A tyrosine, its broad ring tipped with a hydroxyl able to hydrogen-bond, stands on one strand of our target, the copper amine oxidase N-terminal domain-containing protein from a Tissierellia bacterium. What should a binder offer this residue and its neighbours?

The target sequence: MGVKAQEREVKLLINGEYVETEGRPFLKDGRTLVPIRVISETLGYDVDWDENLVTVTISKWSDRYNSYQGLFVLNVDSKVVVSYDLEKVNKLFGRVNPSEEEVKNVMEESAKTSEIDVAPTVINGRTYVPVRVIAEAMGEKISWDNENWTVIINSNE

The starting design, an 89-residue minibinder: DDDDDEEEEDDDEKEELREKLKEYKSEFKAFFKKFRELENEDDDDDDDDDDEKKKKREKREKKFAILMADLSAFSVMMRLLARALKRNQ

Here is the predicted structure of the unmutated complex.
Amino acid sequence: MGVKAQEREVKLLINGEYVETEGRPFLKDGRTLVPIRVISETLGYDVDWDENLVTVTISKWSDRYNSYQGLFVLNVDSKVVVSYDLEKVNKLFGRVNPSEEEVKNVMEESAKTSEIDVAPTVINGRTYVPVRVIAEAMGEKISWDNENWTVIINSNE
Amino acid sequence: DDDDDEEEEDDDEKEELREKLKEYKSEFKAFFKKFRELENEDDDDDDDDDDEKKKKREKREKKFAILMADLSAFSVMMRLLARALKRNQ
């Protein structure tokens, strides 16, 4: 048996601190996948897992700017990511009480697709997502330290 | 496309629609998984045009991903609005 990806631990250094996770981050096709709890617990994003649709919706609200800083959906086993035009989304939230139809129309008008090279996946009941896609979409500074097999993420405040 | 049911404004009707939406999401996932399996099976052995079959599968996967995201995102957007309303009080 040769060297396997599971023998080398991928470490996460987020805002200067190493992060321990129950599901271990791993490399697949040159990309680091992390459990979705890393996204919510350490990066502070709102994460909504829909078990029936097998989707991960990721968002971030900023009280300082009274606006959303990111909103997108990842589909498990799909390389398609759906994101939303934040200018349009945030105009909707400046309204007092938009109707459900107005929300649906804004979503449809603002939706865009992009492709990623590694799909999110579920392993042993745990959902993993490619962390670089999320960090870059949210404006985080992300890099890879190949010597120490460490993903480095530094958030803007 | 398939939007005929729901999103009415009465409180009791909203609750019923949420329950129906949960049911639809579950059936939707199973239906599309089965449909994709059957379609891949039909495409493989009749033709040698692998490039054309690959393009059809990719277009189909994109359409499915958008549909799933639309269902998911509506639910999430309603929650985001509720948070914004609390924020504005």

The tyrosine is the target's Y84. The starting design cannot be placed on the target with confidence, and each variant is compared with the working design, the best one so far. Plausible as they may seem, all structures and binding effects here are computed, not measured.

## Variant 1

Q: With R79K+R87M, would the binder be expected to hold the target more firmly?

A: No, about as firmly as before. On the binder's second helix, one change keeps a positive charge and the other removes one. Neither design settles into a reliable position, so there are no contacts to compare. We keep the starting design.

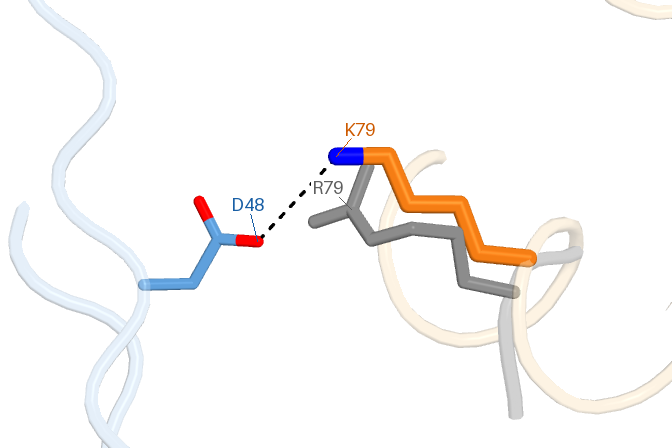
R79K near target D48, with the old side chain in gray, the new in orange and target residues in blue. The close-ups each come from a single predicted structure, whose polar contacts are dashed; the description keeps to bonds found in a majority of the models.

## Variant 2

Q: Is A69F+V76A+L80A predicted to be favourable or unfavourable for binding?

A: Unfavourable. The second helix gains an aromatic ring while two hydrophobic side chains shrink. Placement remains uncertain, so contacts cannot explain the decline. The starting design stays.

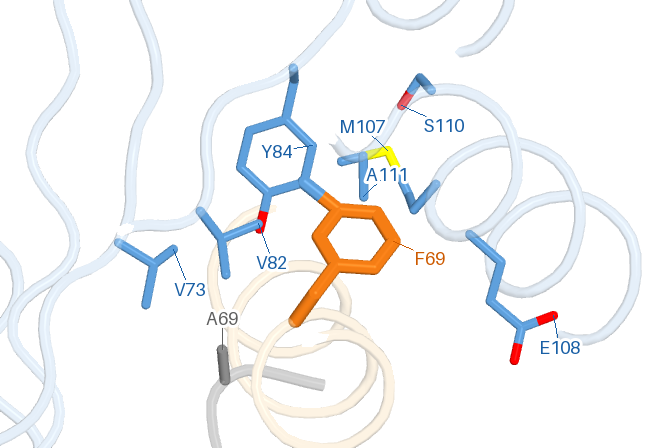
A69F with target V73, V82, Y84 and M107.

## Variant 3

Q: Would S72A+A73V make a stronger or a weaker candidate?

A: Stronger, it seems, and the model now places the binder confidently. On the second helix, A72 grazes target L53, T55 and T57, while the binder's V73 nestles against target L71, Y84 and M107. A branched hydrocarbon plausibly suits that greasy patch, though the two changes share the credit. This becomes the working design.

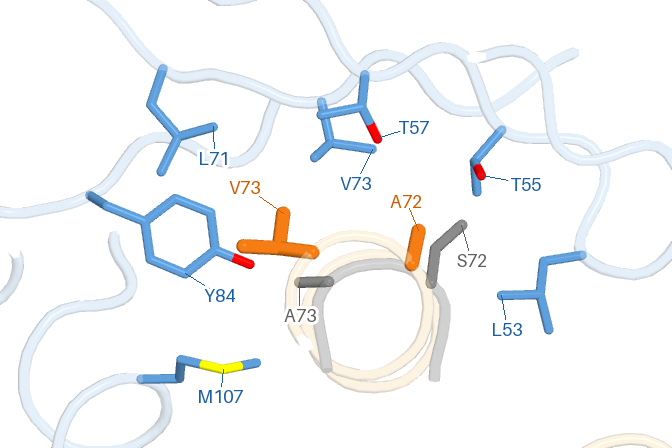
S72A+A73V with target L53, T55, T57, L71, Y84 and M107.

## Variant 4

Q: Hypothetically, would I66Y+L71R+V73Y make binding worse or better?

A: Worse, by prediction. In the working design, binder I66 rests on target T113, binder L71 on target L53, and binder V73 in the patch around target Y84. With two bulky rings and a charge in their places, the binding position becomes uncertain. Crowding or lost hydrophobic contact could be responsible. We discard the changes.

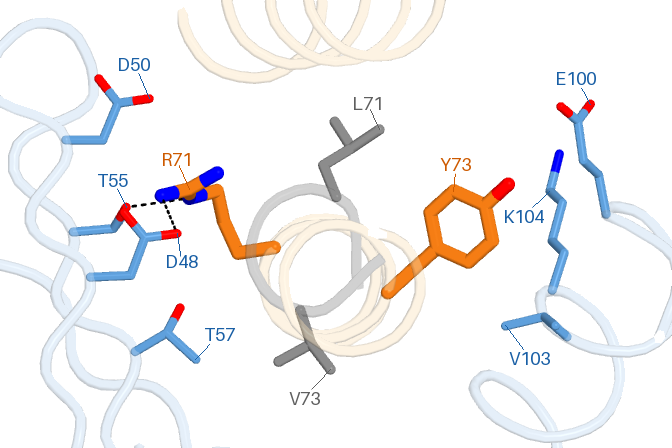
L71R+V73Y with target D48, D50, T55, T57, E100 and V103.

## Variant 5

Q: Is A72L+V73Y+F74E expected to bind more tightly or more loosely than the working design?

A: More loosely, and again without a dependable placement. Binder F74 had lain against E100, V103, K104 and M107 on a target helix. Glutamate there would replace a hydrophobic ring with a negative charge near target E100. The enlarged side chains at binder positions 72 and 73 may also matter. None is kept.

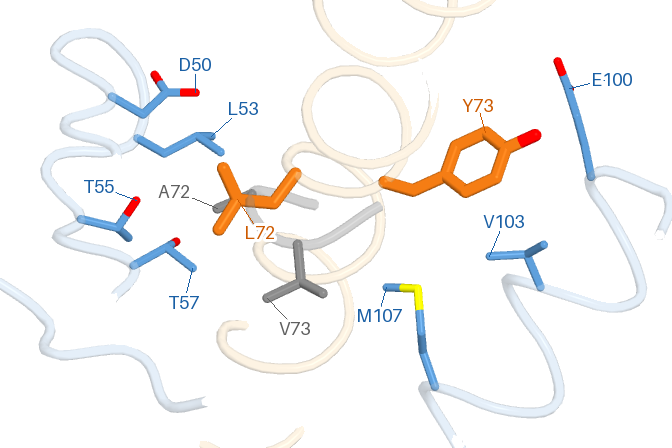
A72L+V73Y, laid onto the earlier design's pose, with target L53, T57, V103 and M107.

## Variant 6

Q: Does K62R+A69S+F74S make a better binder in the model?

A: No, a worse one, with no clear docking position. Binder K62 had only brushed target V80, T113 and E115, while A69 met target V73 and V82 and made a backbone hydrogen bond with Y84. Losing the binder's F74 ring is a suspect again, but no change is isolated. The working design stands.

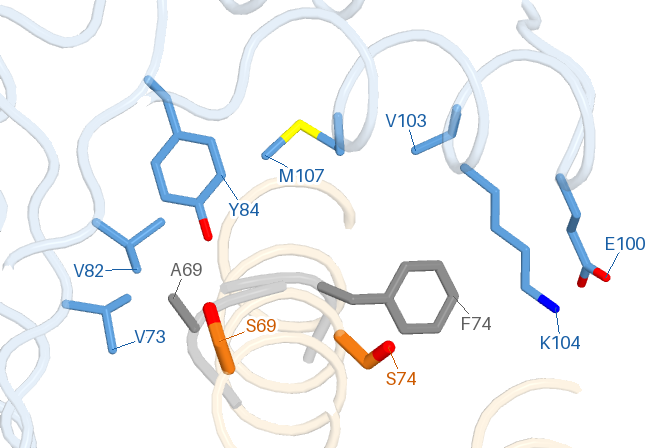
A69S+F74S with target V73, V82, Y84, V103 and M107.

## Variant 7

Q: Would E23I+A69S+M77F give a firmer predicted hold?

A: Yes, far firmer. On the binder's first helix, position 23 had no steady contact, and isoleucine now leans on target E100. Binder S69 keeps alanine's contacts and adds a hydrogen bond to target Y84. Binder F77 retains methionine's contacts with target Y68, V89 and F93, trading M107 for L71; a ring seems well matched to these aromatic and greasy neighbours.

The binder also shifts, bringing its E16 against target V96 and letting its K20 hydrogen-bond to the backbone of target F93 and R95. Some contacts go, including binder L80 with target Y68. We cannot apportion the gain, and all three changes carry forward.

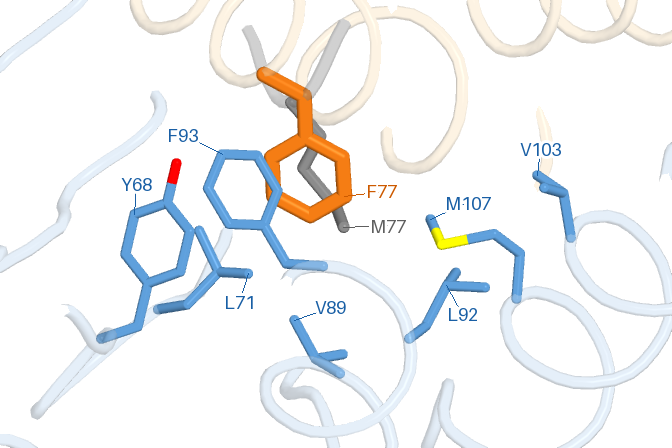
M77F with target Y68, L71, V89, F93 and M107.

## Variant 8

Q: Do the calculations find K20H+D45L+M68A favourable or unfavourable?

A: Strongly unfavourable. Binder H20 hydrogen-bonds to target E100, giving up lysine's bonds to the F93 and R95 backbone, perhaps for lack of reach. Binder E16 and Y24 lose their hold on target V96, F93 and V103. The binder's A68 still touches target L53, and its loop position 45 makes no steady contact either way. We drop this variant.

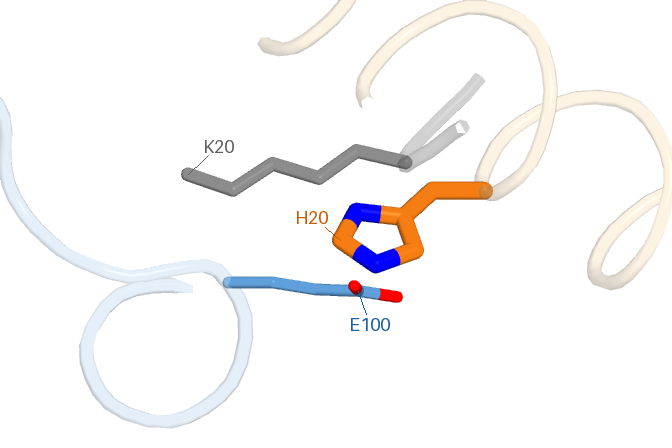
K20H with target E100, the old binder laid onto the new pose.

## Variant 9

Q: Is E27N+L71F+V76I a stronger or a weaker candidate for binding?

A: Much weaker, it seems, and its placement is unreliable. Asparagine removes the like-charge pairing of binder E27 with target E100, which ought to help. However, binder L71, against target L53, and V76, against target D48 and T57, both grow and may no longer fit. Nothing carries forward.

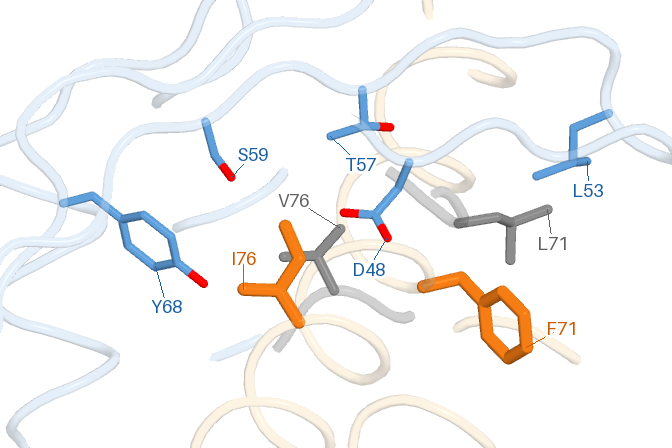
L71F+V76I, laid onto the earlier design's pose, with target D48, L53, T57 and Y68.

## Variant 10

Q: Would F31W make predicted binding worse or better?

A: Far worse. On the binder's first helix, F31 touches target K104, M107 and E108, whereas tryptophan keeps only K104. In this setting the larger ring apparently cannot reproduce phenylalanine's fit. F31 stays.

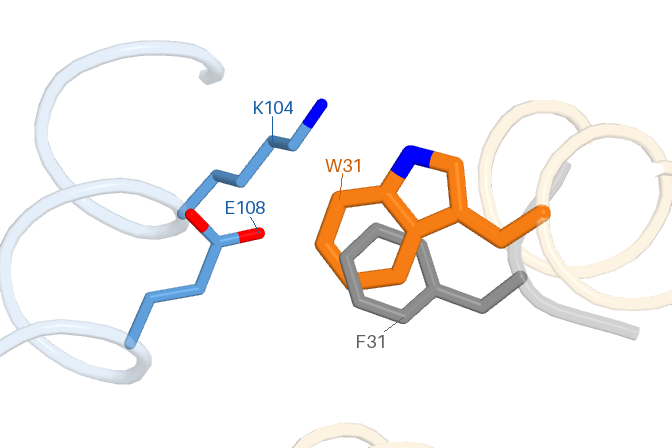
F31W with target K104 and E108, the old binder laid onto the new pose.

## Variant 11

Q: Does E27L bind more tightly or more loosely in the model?

A: More tightly. Binder E27 sat against target E100, V103 and K104, putting two negative charges close together. Leucine keeps contact with E100 and V103, presumably without the repulsion. The gain comes even though binder F31 leaves target M107, K34 loses its salt bridge to target E108, and S69 loses its backbone bond with target Y84. E27L joins the working design.

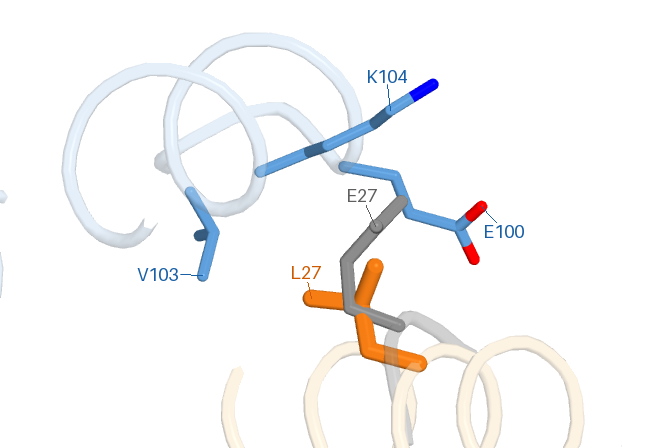
E27L with target E100, V103 and K104.

## Variant 12

Q: With L27 in place, does F31W make a better binder?

A: No, it is predicted to be about the same. Either ring touches only target K104, and binder F77 picks up contact with target L71. Phenylalanine's wider contacts are already gone, so tryptophan may have little left to spoil. We retain F31.

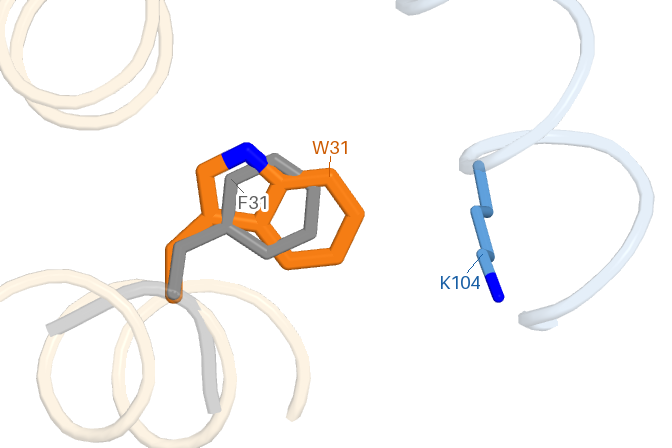
F31W with target K104.

## Variant 13

Q: Would A65E+L80D+L81K be expected to grip the target more firmly?

A: No, less firmly. Binder L80 had lain against target W61 and F93, and L81 against F93. The replacements find hydrogen bonds: binder E65 to target S78, D80 to target Y68, and K81 to the target's F93 and R95 backbone. But the binder shifts, and its K20 loses the bond to target F93. The new bonds probably fail to repay the cost of putting charges against aromatic rings. The working design is unchanged.

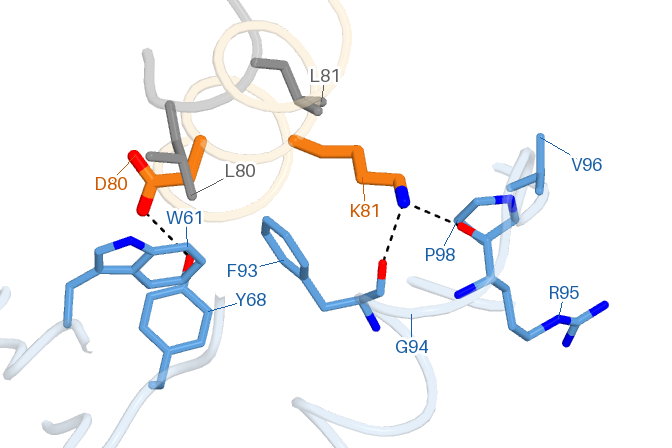
L80D+L81K with target W61, Y68, F93 and R95.

## Variant 14

Q: Is A72M favourable or unfavourable for modelled binding?

A: Strongly unfavourable. Binder A72 only skims target L53, T55 and T57. Methionine instead meets target T57, L71, V73 and Y84, and the binder adopts a different pose. In this background the longer side chain appears to upset the fit, so we leave it out.

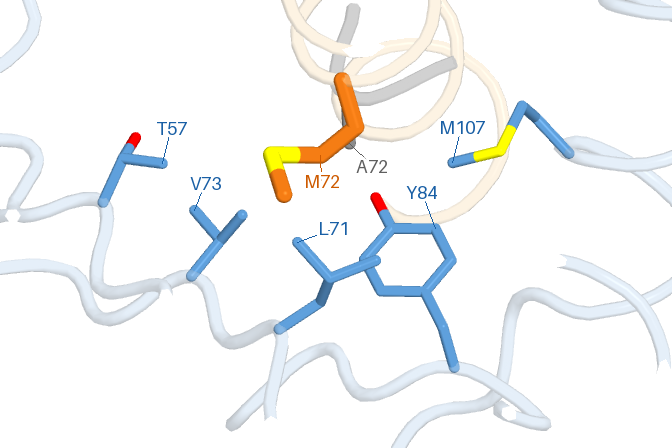
A72M with target T57, L71, V73 and Y84, the old binder laid onto the new pose.

## Variant 15

Q: Would A30M+D70L+A72M be a stronger or a weaker candidate?

A: Stronger, it seems. Binder M30 reaches target K104, where alanine had no steady contact. Binder L70 gives up one of aspartate's hydrogen bonds to target Y84, keeps the backbone one, and lies against Y84 and M107, a plausible home for a hydrocarbon. Binder M72 now rests on target D50, L53 and T57. Since A72M alone does badly, its companions evidently alter how it fits or outweigh its cost. All three carry forward.

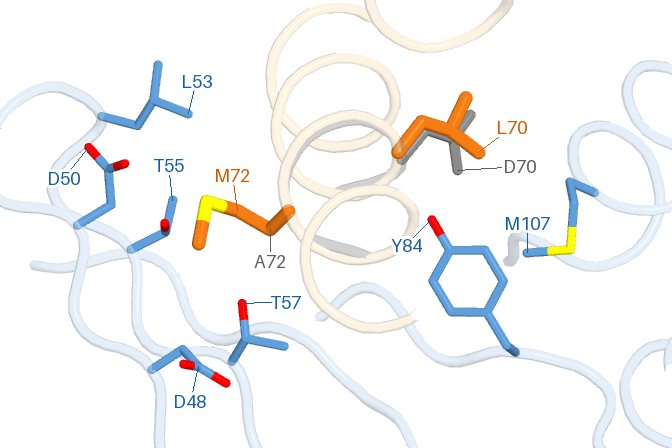
D70L+A72M with target D50, L53, T57, Y84 and M107.

## Variant 16

Q: Hypothetically, would S69E+L71M make binding worse or better?

A: Far worse, the model suggests, and the binding position becomes uncertain. Binder S69 had tucked against target V73, V82 and Y84, hydrogen-bonding to the tyrosine. Glutamate is probably too large and charged for that spot, though replacing binder L71 against target L53 may contribute. Neither change is kept.

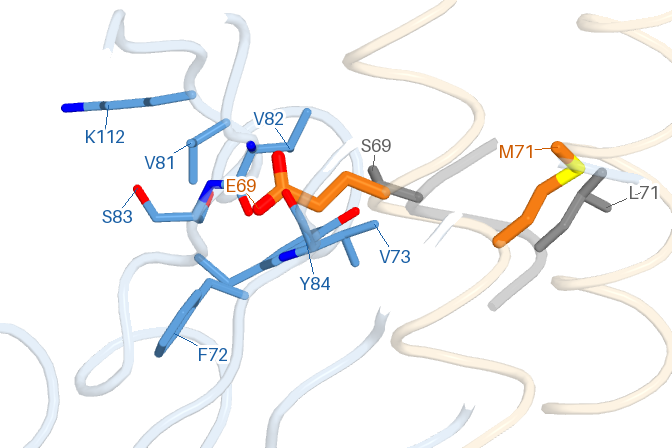
S69E+L71M, laid onto the earlier design's pose, with target V73, V82 and Y84.

## What the target asks for

Variant 15 is the best design overall, with a confidently modelled interface and far better predicted binding than the start. Its net changes are E23I+E27L+A30M+A69S+D70L+S72M+A73V+M77F.

The final sequence: DDDDDEEEEDDDEKEELREKLKIYKSLFKMFFKKFRELENEDDDDDDDDDDEKKKKREKREKKFAILMSLLMVFSVFMRLLARALKRNQ

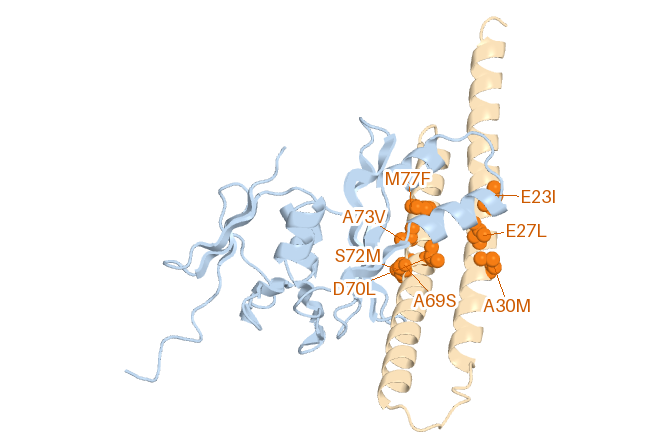
The final complex, with the target pale blue, the binder pale orange and side chains that differ from the start as orange spheres.

The predictions favor a largely hydrophobic second helix. Around target Y84, they favor a small hydrogen-bonding serine at binder position 69, leucine at 70 and valine at 73. Binder L71 covers target L53, F74 meets target V103 and M107, and F77 and L80 lie against the target's aromatic Y68 and F93. Methionine at binder position 72 is supported only alongside M30 and L70.

On the first helix, they favor hydrophobic side chains at 23 and 27 facing target E100 and V103, with K20 reaching the target backbone at F93 and R95.

The clearest thing to avoid is a negative charge at binder position 27, and tryptophan at 31 is neutral at best. Less certainly, because these changes come in groups, the predictions argue against charges at binder positions 69, 80 and 81, tyrosine at 73, polar residues at 74, and replacing K20 or L71.